A tryptophan, set in a helix among aromatic neighbours, is the landmark of this site on FK506-binding protein 1B from Neurospora crassa. The binder is a 66-residue minibinder. Every structure and binding effect described here is computed, not measured.

Target sequence: MGVNKITHVAGTGPQPEAGQTVVIEYTGWLKDSSQADGKGAEFDSSIGRGDFVTQIGVGRLIRGWDEAVLKMKVGEKATLDISSDYGYGERGFHGHIPPNADLIFDVYLKGLQ

Starting binder: MKIKYVPYEFEFEGKTYIADVSDNGDVYVYRDDSGEEVDSKKYKPVLLPGPNSAKNLENEAFEVEV

Structure prediction before any mutation:
Amino acid sequence: MGVNKITHVAGTGPQPEAGQTVVIEYTGWLKDSSQADGKGAEFDSSIGRGDFVTQIGVGRLIRGWDEAVLKMKVGEKATLDISSDYGYGERGFHGHIPPNADLIFDVYLKGLQ
Amino acid sequence: MKIKYVPYEFEFEGKTYIADVSDNGDVYVYRDDSGEEVDSKKYKPVLLPGPNSAKNLENEAFEVEV
């Protein structure tokens, strides 16, 4: 249970500290183990909306993000495999995330602000 | 048929907003003080992946006949 990060492109920039503002491009899918890459239904993406700018490591985001993004470097592209207890838990998120859903995110840490 | 909306209350830049989230994941965002609808694309990331930034108002959920 938790978050597993698979790095595809190593970052060369700084690693964020808790409380810093990060700039992220992401896409999220419900996890579907019948798919080779685990990517089931897409539920959200920053692509087409502009980059996601948020504080990291302060409890505003799902736990899998707060923990994994702190371990990334600026410039890194990674896939996060997040168990439901590190995501939206038993409650889920109405209309988007069912209860007890495992999640897959592709995350590109573009910068710090 | 009926579509259920669950409202979420959040603050952004010192102002309070209500996000009505439908059964099919549509999100509509309003200023709490005026009821003026604002661009949901700007505020959706407050809710996803940041659900802890918003108060779930399930007790104020409502349905709309379609």

The starting binder is the current lead until a design beats it. The calculation cannot place it reliably on the target, so its contacts are unknown.

The first swap, V6H, exchanges a valine in the binder's first strand for a larger, more polar histidine. Predicted affinity is lower. Histidine suits strands less well than valine, which may matter, but there is no dependable interface to inspect.

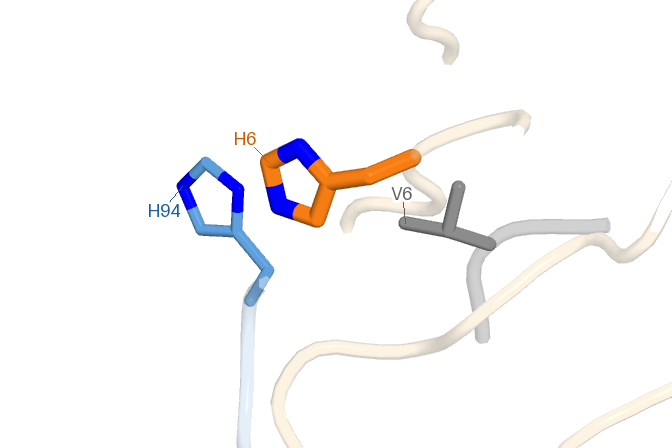
V6H near target His94, with the old side chain gray, the new one orange and target residues blue. Throughout, dashed lines are the polar contacts of just the one model drawn; the description keeps to bonds found in a majority of the models.

G50N gives a side chain to a glycine in the binder's helix, with no known target partner. The calculation disfavors it, and placement stays uncertain. Asparagine may need room that glycine does not.

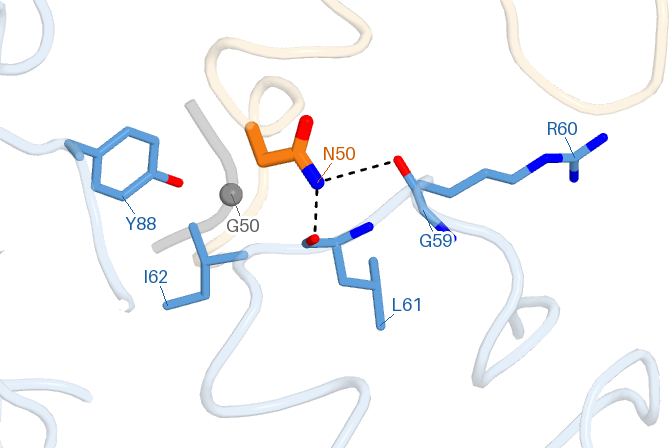
G50N with target Gly59, Arg60, Leu61, Ile62 and Tyr88, the old binder overlaid on the new pose.

N52Y and S53E put an aromatic ring and a negative charge into a binder loop whose contacts are undefined. The predicted effect is negative. No trustworthy complex emerges, and the two swaps cannot be judged separately.

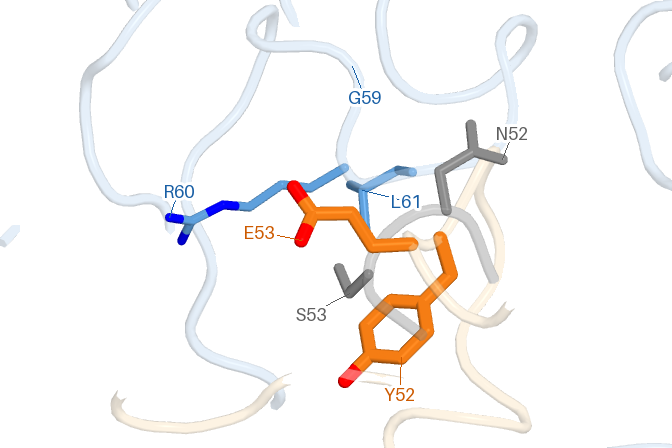
N52Y and S53E beside target Gly59, Arg60 and Leu61.

In the binder's helix, also without assigned contacts, L48I shifts a side-chain branch and P49Y replaces proline with tyrosine. Predicted affinity is about the same, so neither is kept. The added aromatic bulk does not settle the binder.

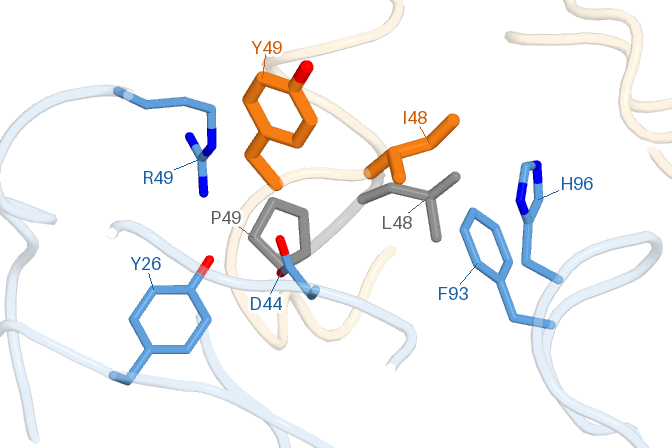
L48I and P49Y with target Tyr26, Asp44, Arg49, Phe93 and His96, the old binder overlaid on the new pose.

V21L lengthens a hydrophobic residue of unknown role in the binder's second strand. It is predicted to be tolerated, without gain. Docking remains ambiguous, and valine stays.

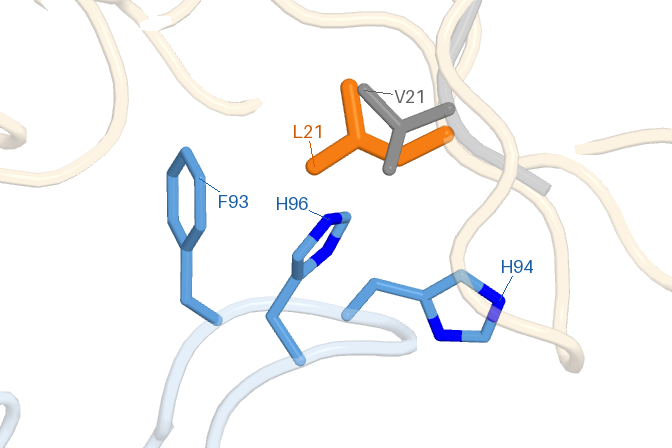
V21L near target Phe93, His94 and His96.

A54S adds a hydroxyl to a binder loop alanine with no established partner. The predicted effect is neutral. This small change leaves the placement unresolved and is set aside.

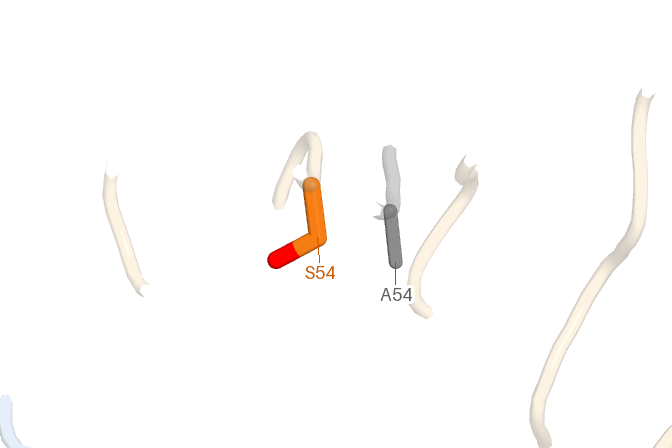
A54S, with no target residue close enough to draw.

D23N removes the charge from a binder loop aspartate, whose contacts are likewise unknown. Predicted affinity drops. Because the shape is nearly unchanged, the carboxylate may be useful, though no reliable structure shows how.

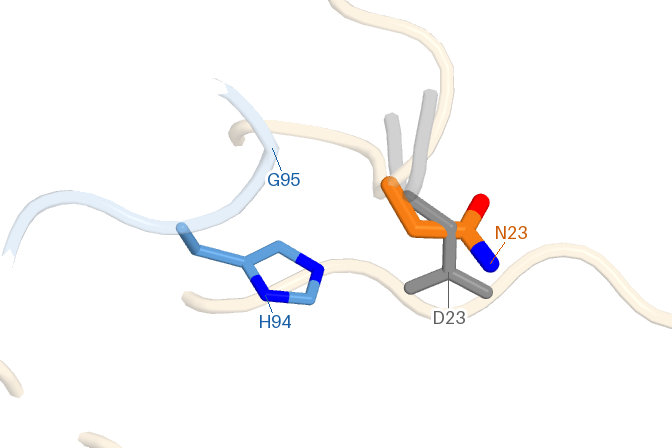
D23N beside target His94 and Gly95.

N24Q lengthens a binder loop amide, while L48N makes a helix leucine polar; neither original has defined contacts. The calculation is indifferent to the pair. The binder still finds no clear position, and both are dropped.

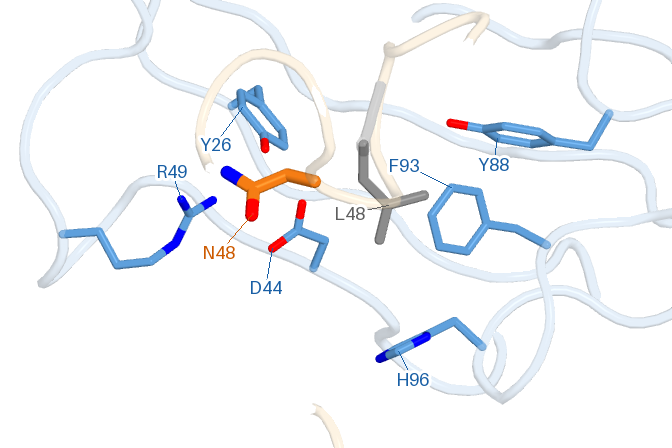
L48N with target Tyr26, Asp44, Arg49, Tyr88, Phe93 and His96.

K4L trades a lysine of uncertain role in the binder's first strand for hydrophobic leucine. It is predicted to be damaging, and there are no credible contacts to explain why.

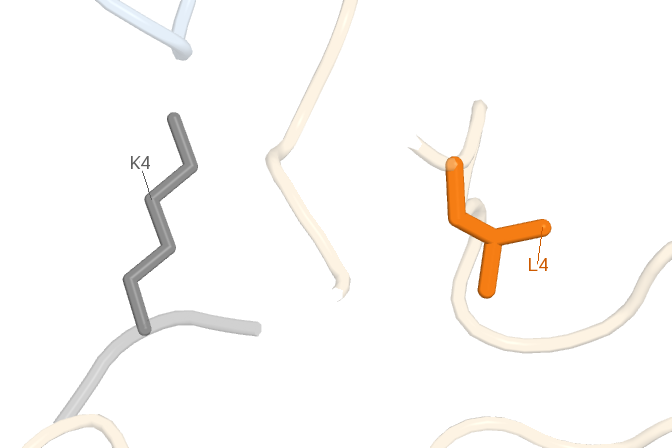
K4L, the old binder overlaid on the new pose, with no target residue close enough to draw.

P49M and P51A replace two binder prolines with no known partners, one in the helix and one in the following loop. Predicted affinity is higher, and this design becomes the current lead, now with a well-defined position on the target. Binder Met49 nestles against target Tyr26, Phe52, Ile62, Trp65 and Phe105, and its backbone hydrogen-bonds to that of Ile62. Binder Ala51 rests on target Tyr88 and Phe93.

Methionine is long, flexible and nonpolar, so it plausibly fills this aromatic pocket where proline cannot reach. Removing prolines also frees the backbone. Since the swaps come together, neither earns the credit alone.

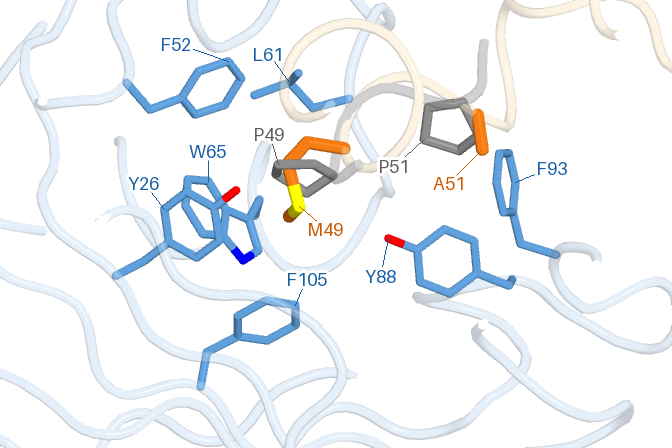
P49M and P51A among target Tyr26, Phe52, Leu61, Trp65, Tyr88, Phe93 and Phe105.

P45G removes another proline from the binder's helix, one that leans on target Arg49 and Phe52. The calculation favors the swap, and it joins the current lead. Glycine only grazes target Tyr26, Asp44, Arg49 and Phe52. Elsewhere, binder Ser53 gains contact with target Arg60, binder Lys44 loses its hydrogen bond to target His96, and binder Leu48 stops packing against target Phe43 and Tyr88. The contacts alone do not explain the gain; perhaps a more flexible backbone seats the helix with less strain.

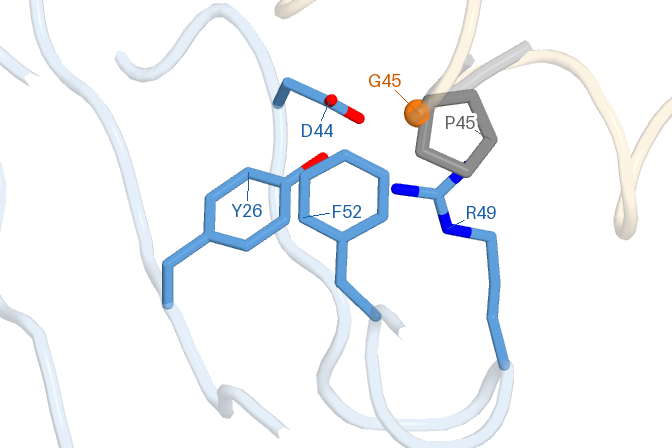
P45G near target Tyr26, Asp44, Arg49 and Phe52.

Y8Q and S22L alter the binder's first and second strands. Binder Tyr8 lies against target Phe93 and His94 and hydrogen-bonds to the His94 backbone, while binder Ser22 just brushes target His94 and Gly95. The predicted effect is strongly negative, and the binder no longer docks reliably. Losing the aromatic ring, crowding the target loop with leucine, or both could be responsible.

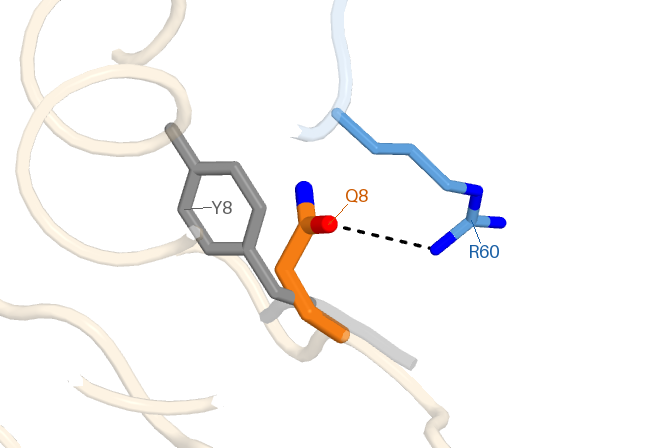
Y8Q with target Arg60, the old binder overlaid on the new pose.

K44L and S53A make two binder positions nonpolar. In the helix, Lys44 touches target His96; in the loop, Ser53 contacts target Arg60 and hydrogen-bonds to its backbone. Predicted affinity is far lower, and the complex becomes uncertain. Alanine lacks serine's hydrogen-bonding hydroxyl, which is a plausible cost, but the loss of lysine may count as well.

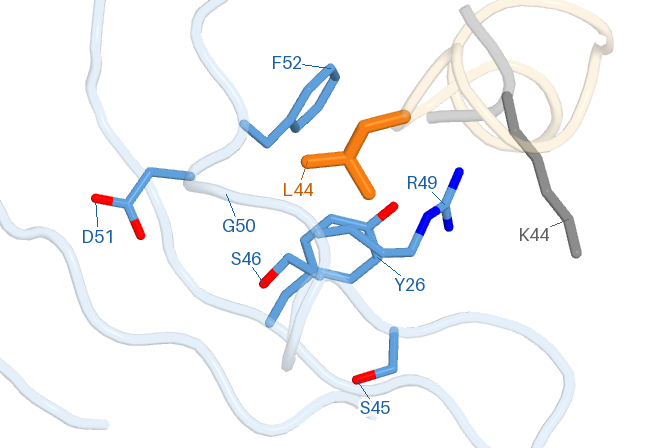
K44L with target Tyr26, Ser45, Ser46, Arg49, Gly50, Asp51 and Phe52.

N56W places a large ring where a binder loop asparagine meets target Arg91. Predicted affinity hardly moves, and the current lead stands. Tryptophan meets the same arginine. Binder Asn52 gains contact with target Ile62 but loses its hydrogen bond to the target Leu61 backbone. Binder Asp23 also gives up a hydrogen bond to target His94, and binder Lys41 leaves target Arg49. Any benefit from the larger surface may be cancelled by these losses.

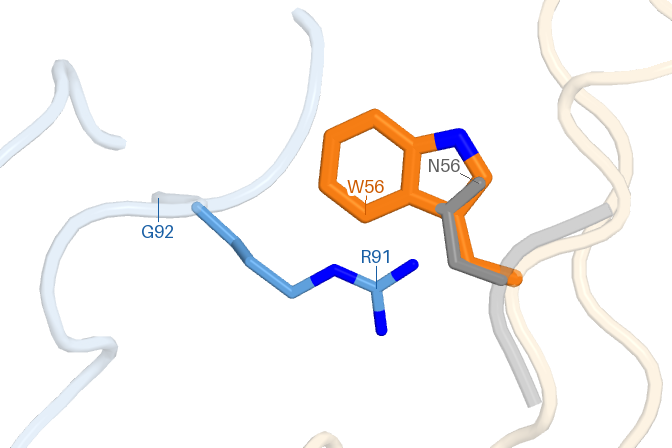
N56W beside target Arg91 and Gly92.

E63T removes a charge from the binder's fourth strand, where glutamate has no lasting target contact. The swap is predicted to be tolerated but is not retained. Threonine also stays clear of the target. Binder Lys44 gains a salt bridge to target Asp44 and contact with target Arg49, binder Asn52 shifts from target Leu61 to Ile62, and the backbone of binder Asp23 loses a hydrogen bond to target His94. These distant changes seem to balance.

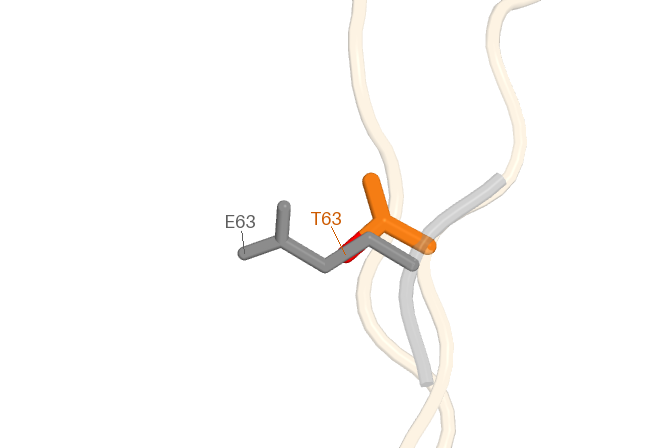
E63T, with no target residue close enough to draw.

Y28F removes a hydroxyl from the binder's third strand, and A54S adds one in the loop. Neither original residue touches the target consistently. The predicted effect is positive, and both swaps enter the current lead.

The new residues make no steady target contact either. Instead, binder Ser53 gains a backbone-to-backbone hydrogen bond with target Arg60, binder Asn52 moves its hydrogen bond from the backbone of target Leu61 to that of Gly59, and binder Lys44 reaches target Arg49. The benefit is probably indirect, perhaps through the shape of the loop. A54S alone is neutral in the starting binder, but that background is too different to assign the gain to Y28F.

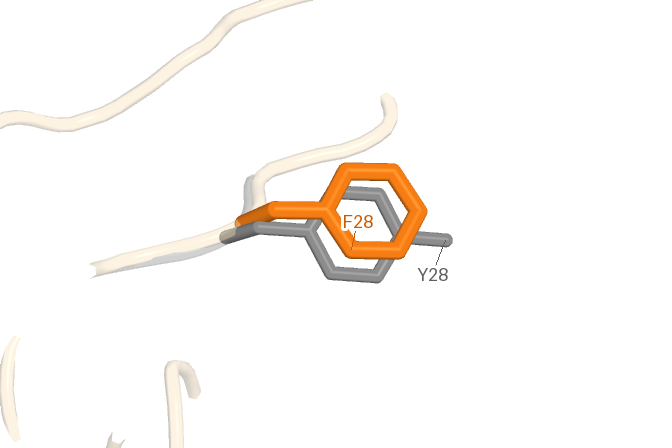
Y28F, with no target residue close enough to draw.

G25N adds a side chain in the binder's third strand, where the glycine backbone hydrogen-bonds to target His96. The design is disfavored by the calculation. Asparagine touches His96, but that hydrogen bond is gone, as is the contact between binder Ala51 and target Phe93. Binder Asn52 switches its hydrogen bond from target Gly59 back to Leu61 and touches target Arg60, while binder Lys44 forms a salt bridge with target Asp44. These gains apparently cannot replace the close backbone approach that glycine allows.

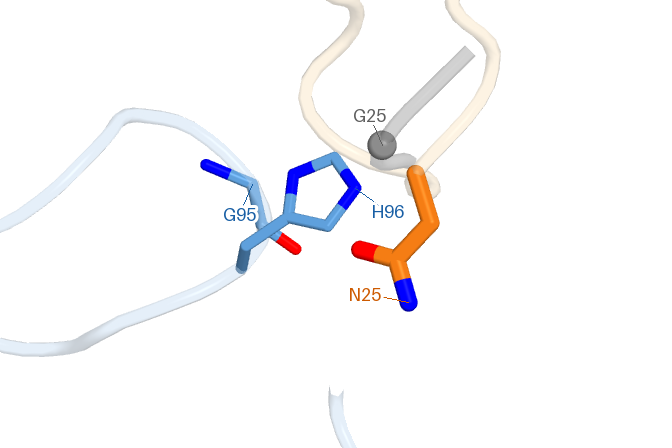
G25N beside target Gly95 and His96.

M49P and S53K change the binder's helix methionine, which fills the pocket around target Trp65, and its loop serine, which hydrogen-bonds to target Arg60. The pair is predicted to be severely damaging, and no dependable placement survives. Proline has neither methionine's reach nor a backbone NH, while lysine would bring positive charge near an arginine. Either could account for the loss.

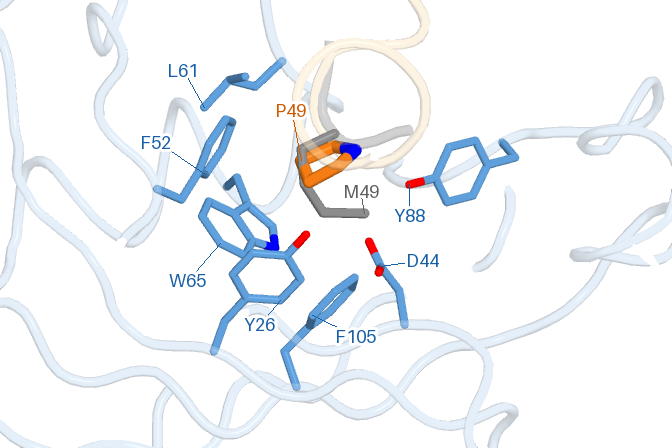
M49P among target Tyr26, Asp44, Phe52, Leu61, Trp65, Tyr88 and Phe105.

The best design overall carries Y28F, P45G, P49M, P51A and A54S. Its predicted affinity is far higher than that of the starting binder, and its interface is modelled with confidence.

Final binder: MKIKYVPYEFEFEGKTYIADVSDNGDVFVYRDDSGEEVDSKKYKGVLLMGANSSKNLENEAFEVEV

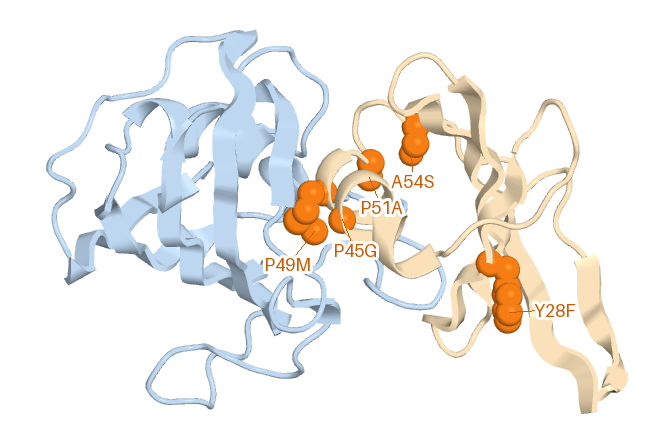
The final complex, with the target pale blue, the binder pale orange and side chains that differ from the start as orange spheres.

Against this target, the predictions favor a flexible hydrophobic side chain at binder position 49, with methionine filling the pocket of target Tyr26, Phe52, Trp65 and Phe105 and its backbone pairing with target Ile62. They favor small residues nearby: glycine at binder position 45 and, tested only alongside the methionine, alanine at 51.

On one flank, the favored design covers target Phe93 and His94 with the binder's aromatic Tyr8 and aliphatic Val6, Val21, Leu47 and Leu48, while binder Asp23 and Gly25 hydrogen-bond to target His94 and His96, respectively. On the other, the binder's short polar Asn52 and Ser53 hydrogen-bond to the target backbone at Gly59 and Arg60.

The predictions argue against asparagine in place of binder Gly25 or Gly50 and, in the starting binder, against K4L, V6H and D23N. Extra bulk at binder position 56 brings no predicted gain. Most of all they disfavor designs that give up binder Tyr8, Met49 or Ser53, although each of those losses comes paired with a second swap.